# Side-chain changes in a minibinder against an NADPH-dependent FMN reductase-like protein

The target is an NADPH-dependent FMN reductase-like domain-containing protein from unclassified Elusimicrobiota.

Target sequence: MKLLAIYGSPRENGNTDILLNEAVKVAGTNKYAVEKLFIRDLNIKPCRGCRACDTTGNCVIFDDMTAKVYPLLETCDIVVISSPVFYYGLPGHLKCMIDRAQCFWAKKYLIKSQISNLKFEIERRGGFICAGATKGEKLFDGVRLTVKYFYDSFNIKYAEELFVRRVDQKGEVLAVDAVKDAYEFGKKITA

Starting binder sequence: SREQRARTEYALNTLREMASILDDAERRGDVPRAEGVRADIVEWAEVAQDEGNIDEATARRFTRR

This is the structural model for those sequences.
């Protein structure tokens, strides 16, 4: 069984990297092989809005989204995304990946591709780890919806979330003791 | 290069699949479907050419339908 860990932060070793690393420690003990993707290291062009994927579900752009991200999103049993909040949204580079899901939305809702094997008939689970610098009540409302509907395009159920407020500089999650919550998140998503 | 061959193969395989879907729609007399697929072929082939995955001659083979 495979878990895909998508590190959405543009900042290496930031707070959400720390949290996701802690969460995936549990995955190894629960017999999940962990695949890591760091969005900051991938060349993912933004969706052109061309709708050329409507007939086959194939995006015309051939880049790291095509070569690396789509295959893992199709085959992993669990997907977890980590990201900071930027302006009540996702960082731009991660949002490029999110928008490139359009071709899978077309596969699901326009083309209506069949589930081709037993693995795709089994519920796949998605998790979302997010951190923001403020304590506003609605800080995570937009990013939750964005990730939930991204997962929907890949037939992934939005199952677990961990939201951490009032962290900005690297390592501040250690001061708020969120690492323990990340471990418990990992236990829940791999149960 | 290996990467370039992969890009070209992906584009050709996708365009051939679209052409087959177009043929099917035309055989069934499904005019709205056929017109939609033709438009998709044109857009797909033009962007694939822009991205350097196929050359102009190759793109024209699919867009002349």
């Amino acid at each position: 069984m495979k878990l895909l860990a998508i590190y959405g932060s543009p900042r290496e070793n930031g707070n959400t990297d720390i949290l996701l690393n802690e969460a995936v420690k549990v995955a190894g003990t629960n017999k999940y092989a962990v695949e890591k993707l760091f969005i900051r290291d991938l060349n993912i062009k933004p969706c052109r809005g061309c709708r050329a994927c409507d007939t086959t579900g194939n995006c015309v752009i051939f880049d790291d989204m095509t070569a690396k991200v789509y295959p893992l999103l199709e085959t992993c049993d669990i997907v977890v995304i980590s990201s900071p909040v930027f302006y009540y949204g996702l960082p731009g580079h991660l949002k490029c990946m999110i928008d490139r899901a359009q071709c899978f939305w077309a596969k699901k809702y326009l083309i209506k591709s069949q589930i081709s094997n037993l693995k795709f008939e089994i519920e796949r689970r998605g998790g979302f780890i997010c951190a923001g610098a403020t304590k506003g009540e609605k800080l995570f409302d937009g990013v939750r919806l964005t990730v939930k509907y991204f997962y929907d395009s890949f037939n992934i159920k939005y199952a677990e979330e961990l939201f951490v407020r009032r962290v900005d500089q690297k390592g501040e999650v250690l001061a708020v003791d969120a690492v323990k919550d990340a471990y418990e998140f990992g236990k829940k998503i791999t149960a | 290069s290996r990467e370039q061959r992969a890009r070209t193969e992906y584009a050709l395989n996708t365009l051939r699949e679209m052409a087959s879907i177009l043929d099917d729609a035309e055989r069934r007399g499904d005019v709205p479907r056929a017109e939609g697929v033709r438009a998709d072929i044109v857009e797909w082939a033009e962007v694939a050419q822009d991205e350097g995955n196929i050359d102009e001659a190759t793109a024209r083979r699919f867009t002349r339908r």

All structures and binding effects here are model predictions, and experiments might show otherwise.

## 1. Glu51Asp

The reference, meaning the best design so far, is initially the starting binder. Its Glu51, in helix 2, forms salt bridges with target Lys45 and Arg48. What Glu51Asp does to predicted binding is weaken it. Aspartate still pairs with Arg48 but loses Lys45, probably because the shorter side chain cannot reach it. The reference stands.

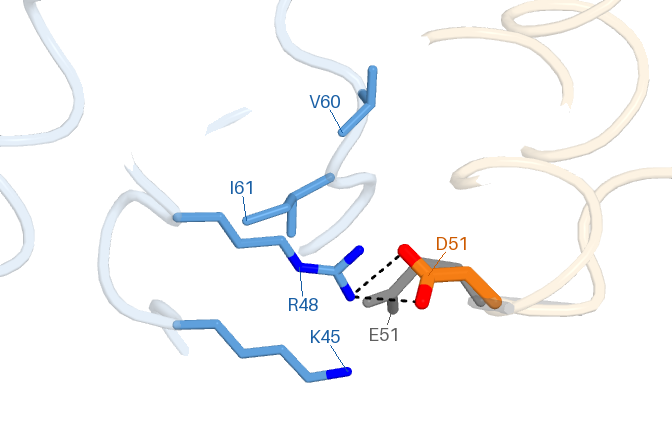
Glu51Asp beside target Lys45, Arg48, Val60 and Ile61, with the old side chain gray, the new one orange and target residues blue. In every panel, a dashed line is a polar contact in that particular model; the text counts only contacts that most of the models share.

## 2. Ala48Phe

Binder Ala48, in helix 2, only grazes target Val60. With Ala48Phe, what follows for predicted binding is impairment. The ring rests against Val60, but contacts along helix 1 rearrange: among other shifts, binder Tyr10 leaves target Asn58, and binder Thr14 loses its hydrogen bond to that residue. The added bulk may disturb how the helices sit.

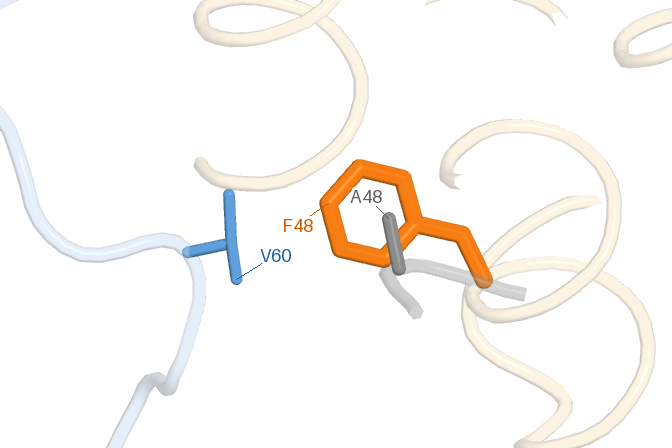
Ala48Phe with target Val60.

## 3. Asp40Thr and Glu51Leu

In helix 2, binder Asp40 lies against target Thr55 and hydrogen-bonds to its backbone and side chain, while Glu51 pairs with target Lys45 and Arg48. As a result of these changes, predicted affinity decreases sharply. The mutant cannot be placed reliably on the target. Losing either carboxylate could be responsible.

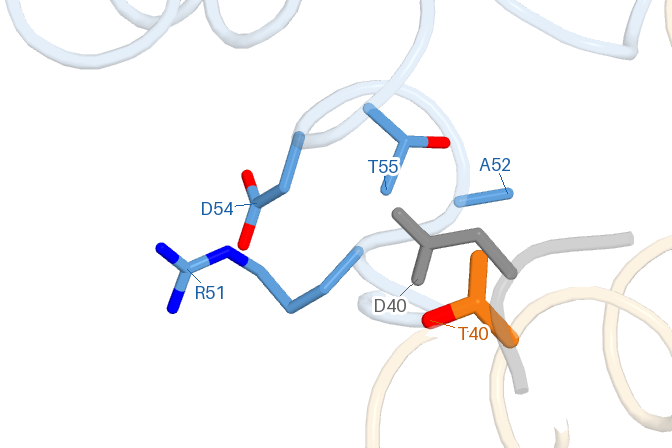
Asp40Thr with target Arg51, Ala52, Asp54 and Thr55.

## 4. Ala6Tyr

Binder Ala6, in helix 1, brushes target Phe62. Ala6Tyr is predicted to be unfavorable for the interaction. Tyrosine makes fuller contact with Phe62 and no other contact is lost, so the contacts do not explain the result.

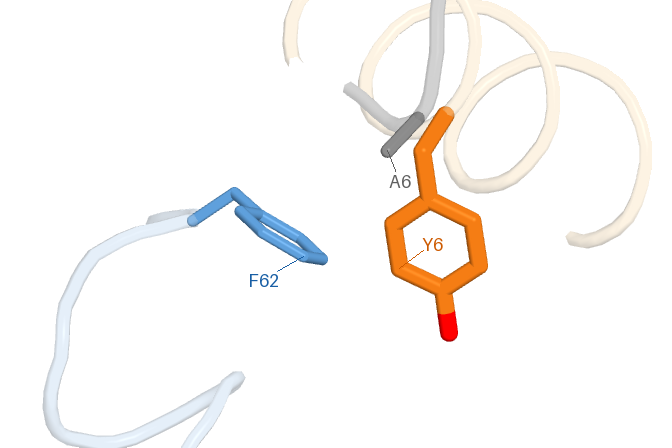
Ala6Tyr with target Phe62.

## 5. Asp40Asn and Trp44Val

Binder Asp40 hydrogen-bonds to target Thr55. A turn along helix 2, Trp44 covers target Ala52, Cys59 and Val60 and hydrogen-bonds to the backbone of target Asn58. When Asp40Asn and Trp44Val enter the binder, predicted affinity falls steeply. No dependable binding mode emerges. Valine lacks the indole's broad surface and hydrogen-bond donor, but its effect cannot be separated from the change at position 40.

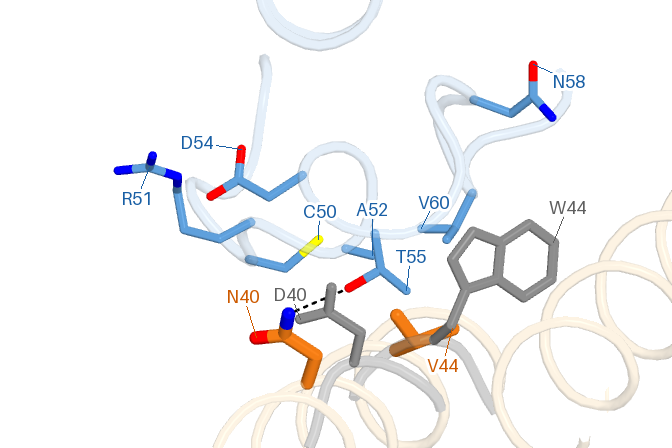
Asp40Asn and Trp44Val with target Cys50, Arg51, Ala52, Asp54, Thr55, Asn58 and Val60.

## 6. Asp40Ser

Here binder Asp40, the hydrogen-bond partner of target Thr55, changes alone. Asp40Ser strongly disfavors binding in the prediction, and the binder's placement becomes uncertain. A small hydroxyl side chain apparently cannot replace a carboxylate, which can accept hydrogen bonds from the threonine's backbone and hydroxyl together.

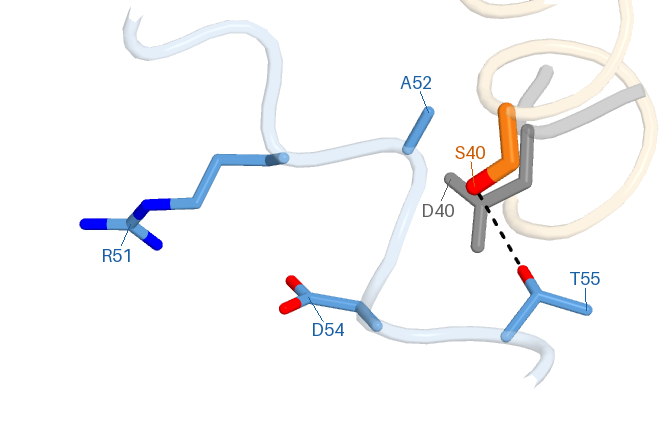
Asp40Ser with target Arg51, Ala52, Asp54 and Thr55.

## 7. Tyr10Glu

Binder Tyr10, in helix 1, nestles against target Asn58, Phe62 and Thr66 and hydrogen-bonds to the backbone of target Cys59. Tyr10Glu weakens predicted binding greatly, leaving no well-defined complex. The likely cost is the loss of the ring and its hydroxyl donor, together with a charge placed against uncharged residues.

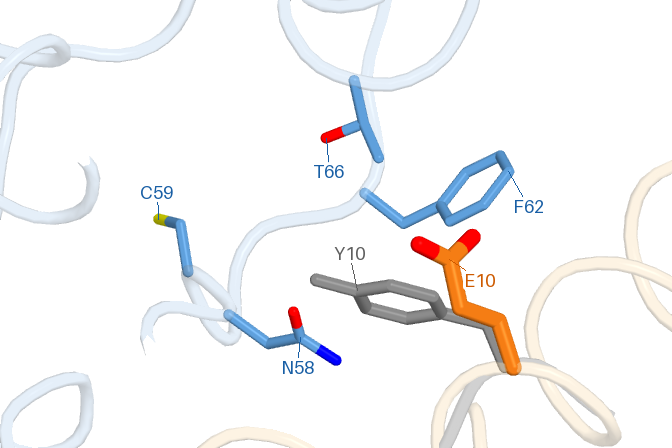
Tyr10Glu laid onto the reference pose, with target Asn58, Cys59, Phe62 and Thr66.

## 8. Tyr10Asp

The same tyrosine, which spans target Asn58, Cys59, Phe62 and Thr66, now becomes aspartate. What follows for predicted binding is severe impairment. The binder again has no reliable position. Neither acidic side chain serves, which suggests that the site needs aromatic surface, a hydrogen-bond donor or both.

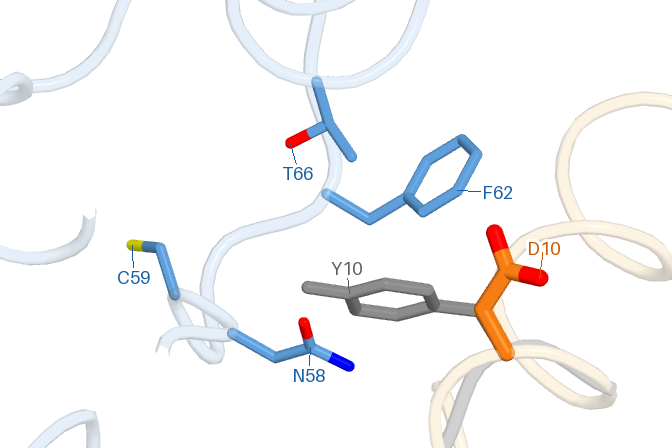
Tyr10Asp laid onto the reference pose, with target Asn58, Cys59, Phe62 and Thr66.

## 9. Ala48Trp

Binder Ala48 sits at the edge of contact with target Val60. As a result of Ala48Trp, predicted affinity decreases. The indole meets Val60, and binder Ala6, Tyr10 and Ile21 gain contacts, but binder Tyr10 and Thr14 lose interactions with target Asn58, as they do with phenylalanine. A large ring here seems to displace more useful contacts than it supplies.

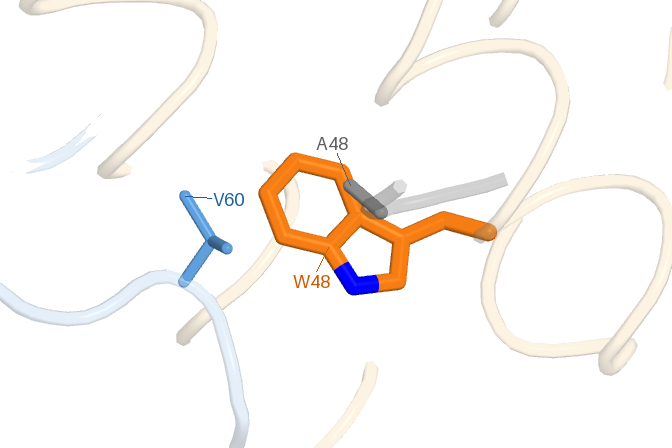
Ala48Trp with target Val60.

## 10. Val47Ile

Binder Val47, in helix 2, lies against target Arg48 and Val60. Val47Ile is predicted to be favorable. Isoleucine keeps these contacts and extends to target Cys50, although binder Thr14 slips off target Thr56. The extra methylene probably fills spare room while preserving a branched, nonpolar shape. This mutant becomes the reference.

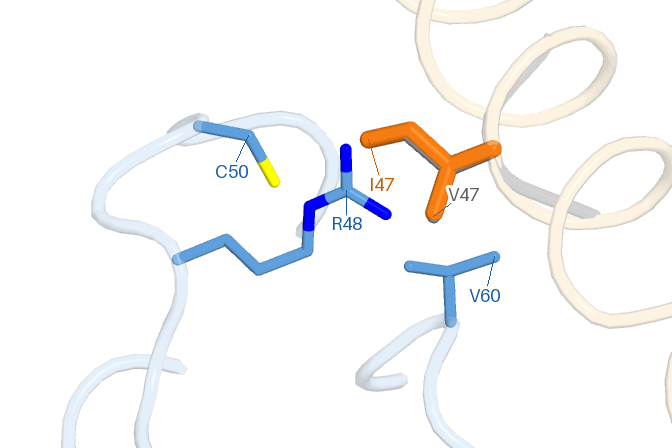
Val47Ile with target Arg48, Cys50 and Val60.

## 11. Asp40Asn

Binder Asp40, hydrogen-bonded to target Thr55, is replaced by its amide, this time with Trp44 intact. With Asp40Asn in the binder, predicted affinity falls steeply. No trustworthy arrangement of the complex results. Since asparagine is nearly the same size, the site probably requires the charge or the paired acceptor oxygens of aspartate.

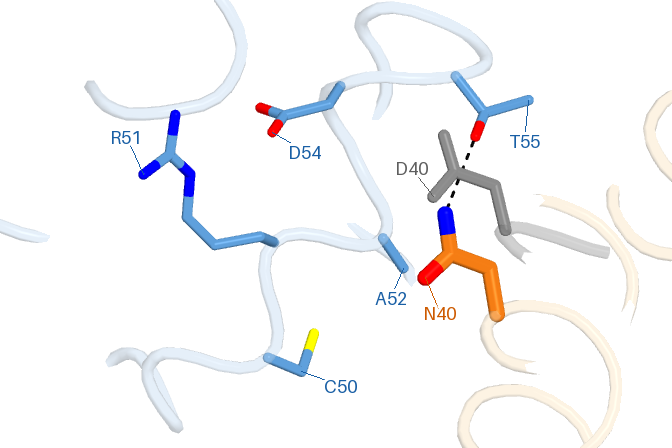
Asp40Asn with target Cys50, Arg51, Ala52, Asp54 and Thr55.

## 12. Glu51Ala

Binder Glu51 pairs with target Lys45 and Arg48. Glu51Ala strongly disfavors predicted binding. Alanine makes no lasting contact with the target, and binder Ile47 loses target Arg48, though binder Met18 gains target Thr56. Removing the charge costs more than shortening the side chain did on the starting binder, consistent with salt bridges securing this end of helix 2.

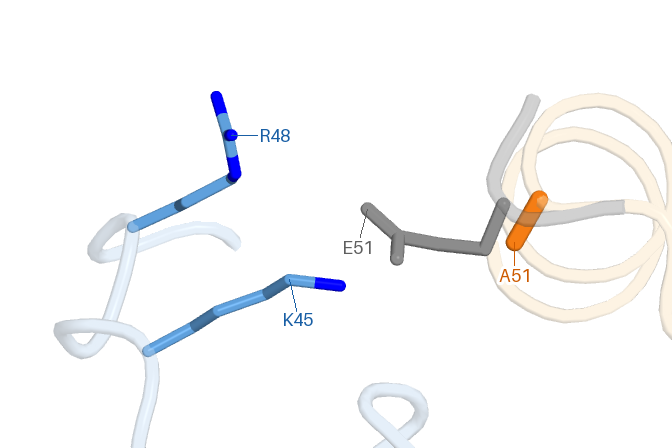
Glu51Ala with target Lys45 and Arg48.

## 13. Asn53Tyr

Binder Asn53, in the loop after helix 2, only skims target Val60 and Phe62. Asn53Tyr strengthens predicted binding greatly. Tyrosine lies against Phe62 and hydrogen-bonds to its backbone, while binder Glu51 gains contact with target Ile61. The longer aromatic side chain probably closes a gap that asparagine left open. This mutant becomes the reference.

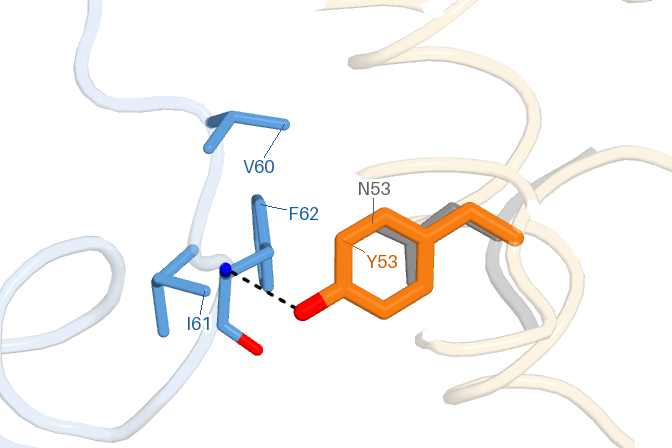
Asn53Tyr with target Val60, Ile61 and Phe62.

## 14. Ala6Val and Asp50Glu

Binder Ala6, in helix 1, makes marginal contact with target Phe62, as does binder Asp50, in helix 2, with target Arg48. What follows from these changes is enhancement of predicted binding. Valine settles against Phe62, and glutamate reaches Arg48 to form a salt bridge. Either modest extension could account for the gain, and both are carried into the new reference.

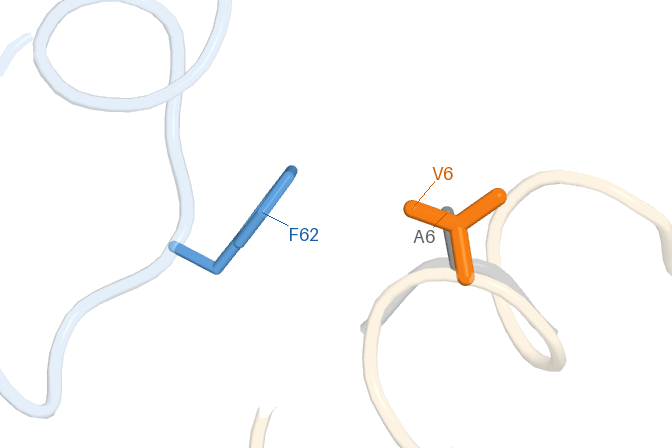
Ala6Val with target Phe62.

## 15. Ile21Ser

Binder Ile21, in helix 1, rests against target Thr55. As a result of Ile21Ser, predicted affinity decreases sharply. Serine scarcely reaches Thr55, and binder Trp44 loses target Cys59. The nonpolar bulk of isoleucine may both shelter the threonine and support the neighboring helix.

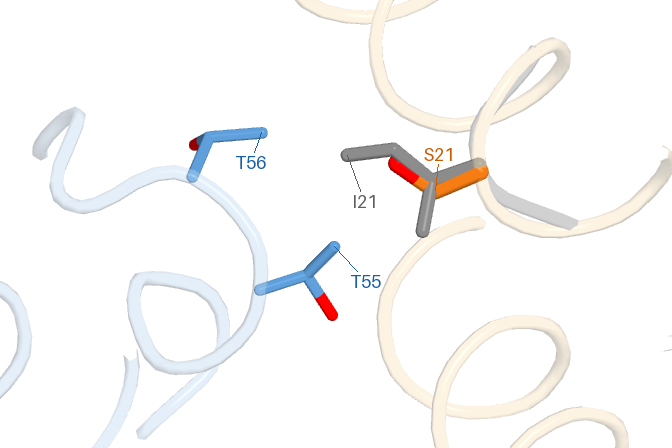
Ile21Ser with target Thr55 and Thr56.

## 16. Glu50Phe

Binder Glu50 forms the recently acquired salt bridge with target Arg48. Glu50Phe is predicted to be unfavorable. Phenylalanine finds no persistent partner on the target. This supports a useful role for the salt bridge, without establishing how much of the gain in mutant 14 came from it.

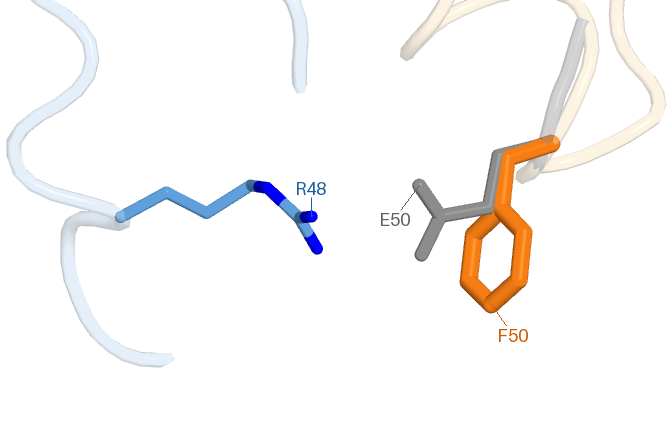
Glu50Phe with target Arg48.

## 17. Ile47Arg

Binder Ile47 fits against target Arg48, Cys50 and Val60. With Ile47Arg in the binder, predicted affinity falls steeply. The binder adopts a different pose, in which the arginine touches target Phe62 and hydrogen-bonds to its backbone. A long, positive side chain probably suits neither the original nonpolar site nor the nearby charge of target Arg48.

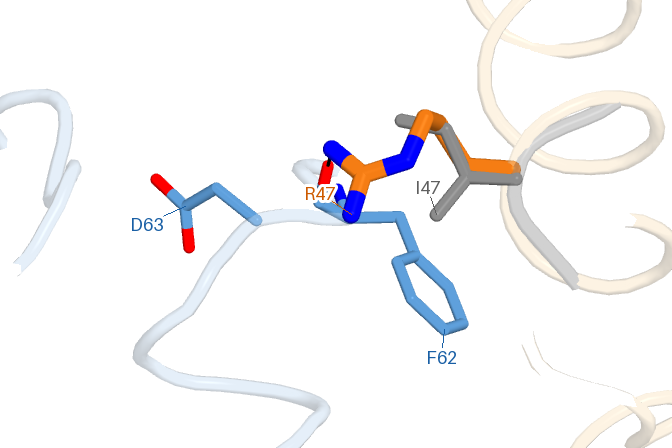
Ile47Arg with target Phe62 and Asp63, with the previous binder laid onto the new pose.

## 18. Glu51Thr

In the current reference, binder Glu51 pairs with target Lys45 and leans on target Ile61. Glu51Thr strongly disfavors predicted binding. Threonine maintains no contact with the target. As with the other replacements here, the result suggests that both length and negative charge matter.

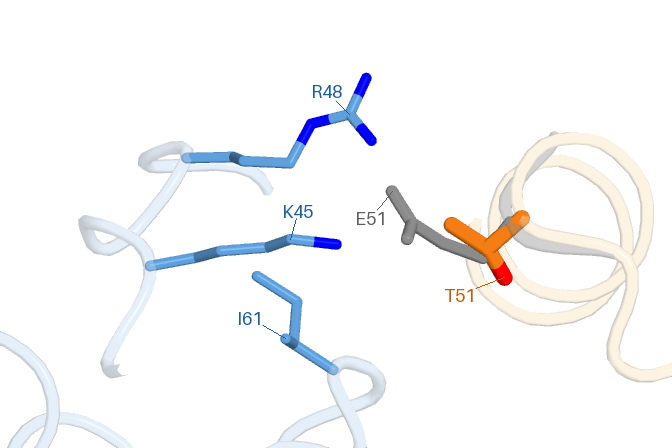
Glu51Thr with target Lys45, Arg48 and Ile61.

## The final design

The best design is mutant 14, which carries Ala6Val, Val47Ile, Asp50Glu and Asn53Tyr. It is predicted to bind far better than the starting binder, and its interface is modelled with confidence.

Final binder sequence: SREQRVRTEYALNTLREMASILDDAERRGDVPRAEGVRADIVEWAEIAQEEGYIDEATARRFTRR

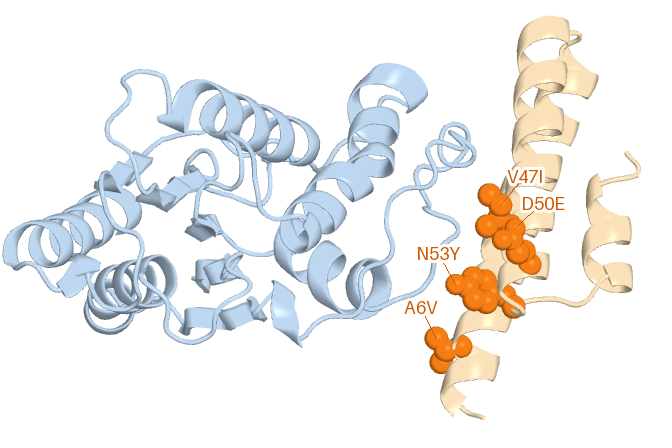
The final complex, with the target pale blue, the binder pale orange and side chains that differ from the start as orange spheres.

## What the target wants from a binder

The site consists mostly of target loop residues between Lys45 and Phe62, with Thr66 on a helix. Around target Thr55, the predictions favor aspartate at binder position 40, whose carboxylate accepts hydrogen bonds, and a bulky nonpolar residue such as isoleucine at 21.

Around target Phe62, they favor tyrosines at binder positions 10 and 53, each combining ring contact with a hydrogen bond to the target backbone. Binder Arg7 also bonds to this backbone but is untested, and the benefit of binder Val6 is not isolated. Near target Cys50 and Val60, isoleucine is preferred at binder position 47. Binder Trp44 makes broad contact beside it, though it is never changed alone.

Target Lys45 and Arg48 are best met, in the predictions, by glutamates at binder positions 51 and 50.

The predictions disfavor neutral substitutes at binder position 40, shorter or uncharged residues at 51, acids at 10, serine at 21, arginine at 47, and large rings at 6, 48 and 50. Added contact alone is a poor guide: the favored changes extend a side chain toward a chemically suitable partner while leaving the existing hydrogen bonds in place.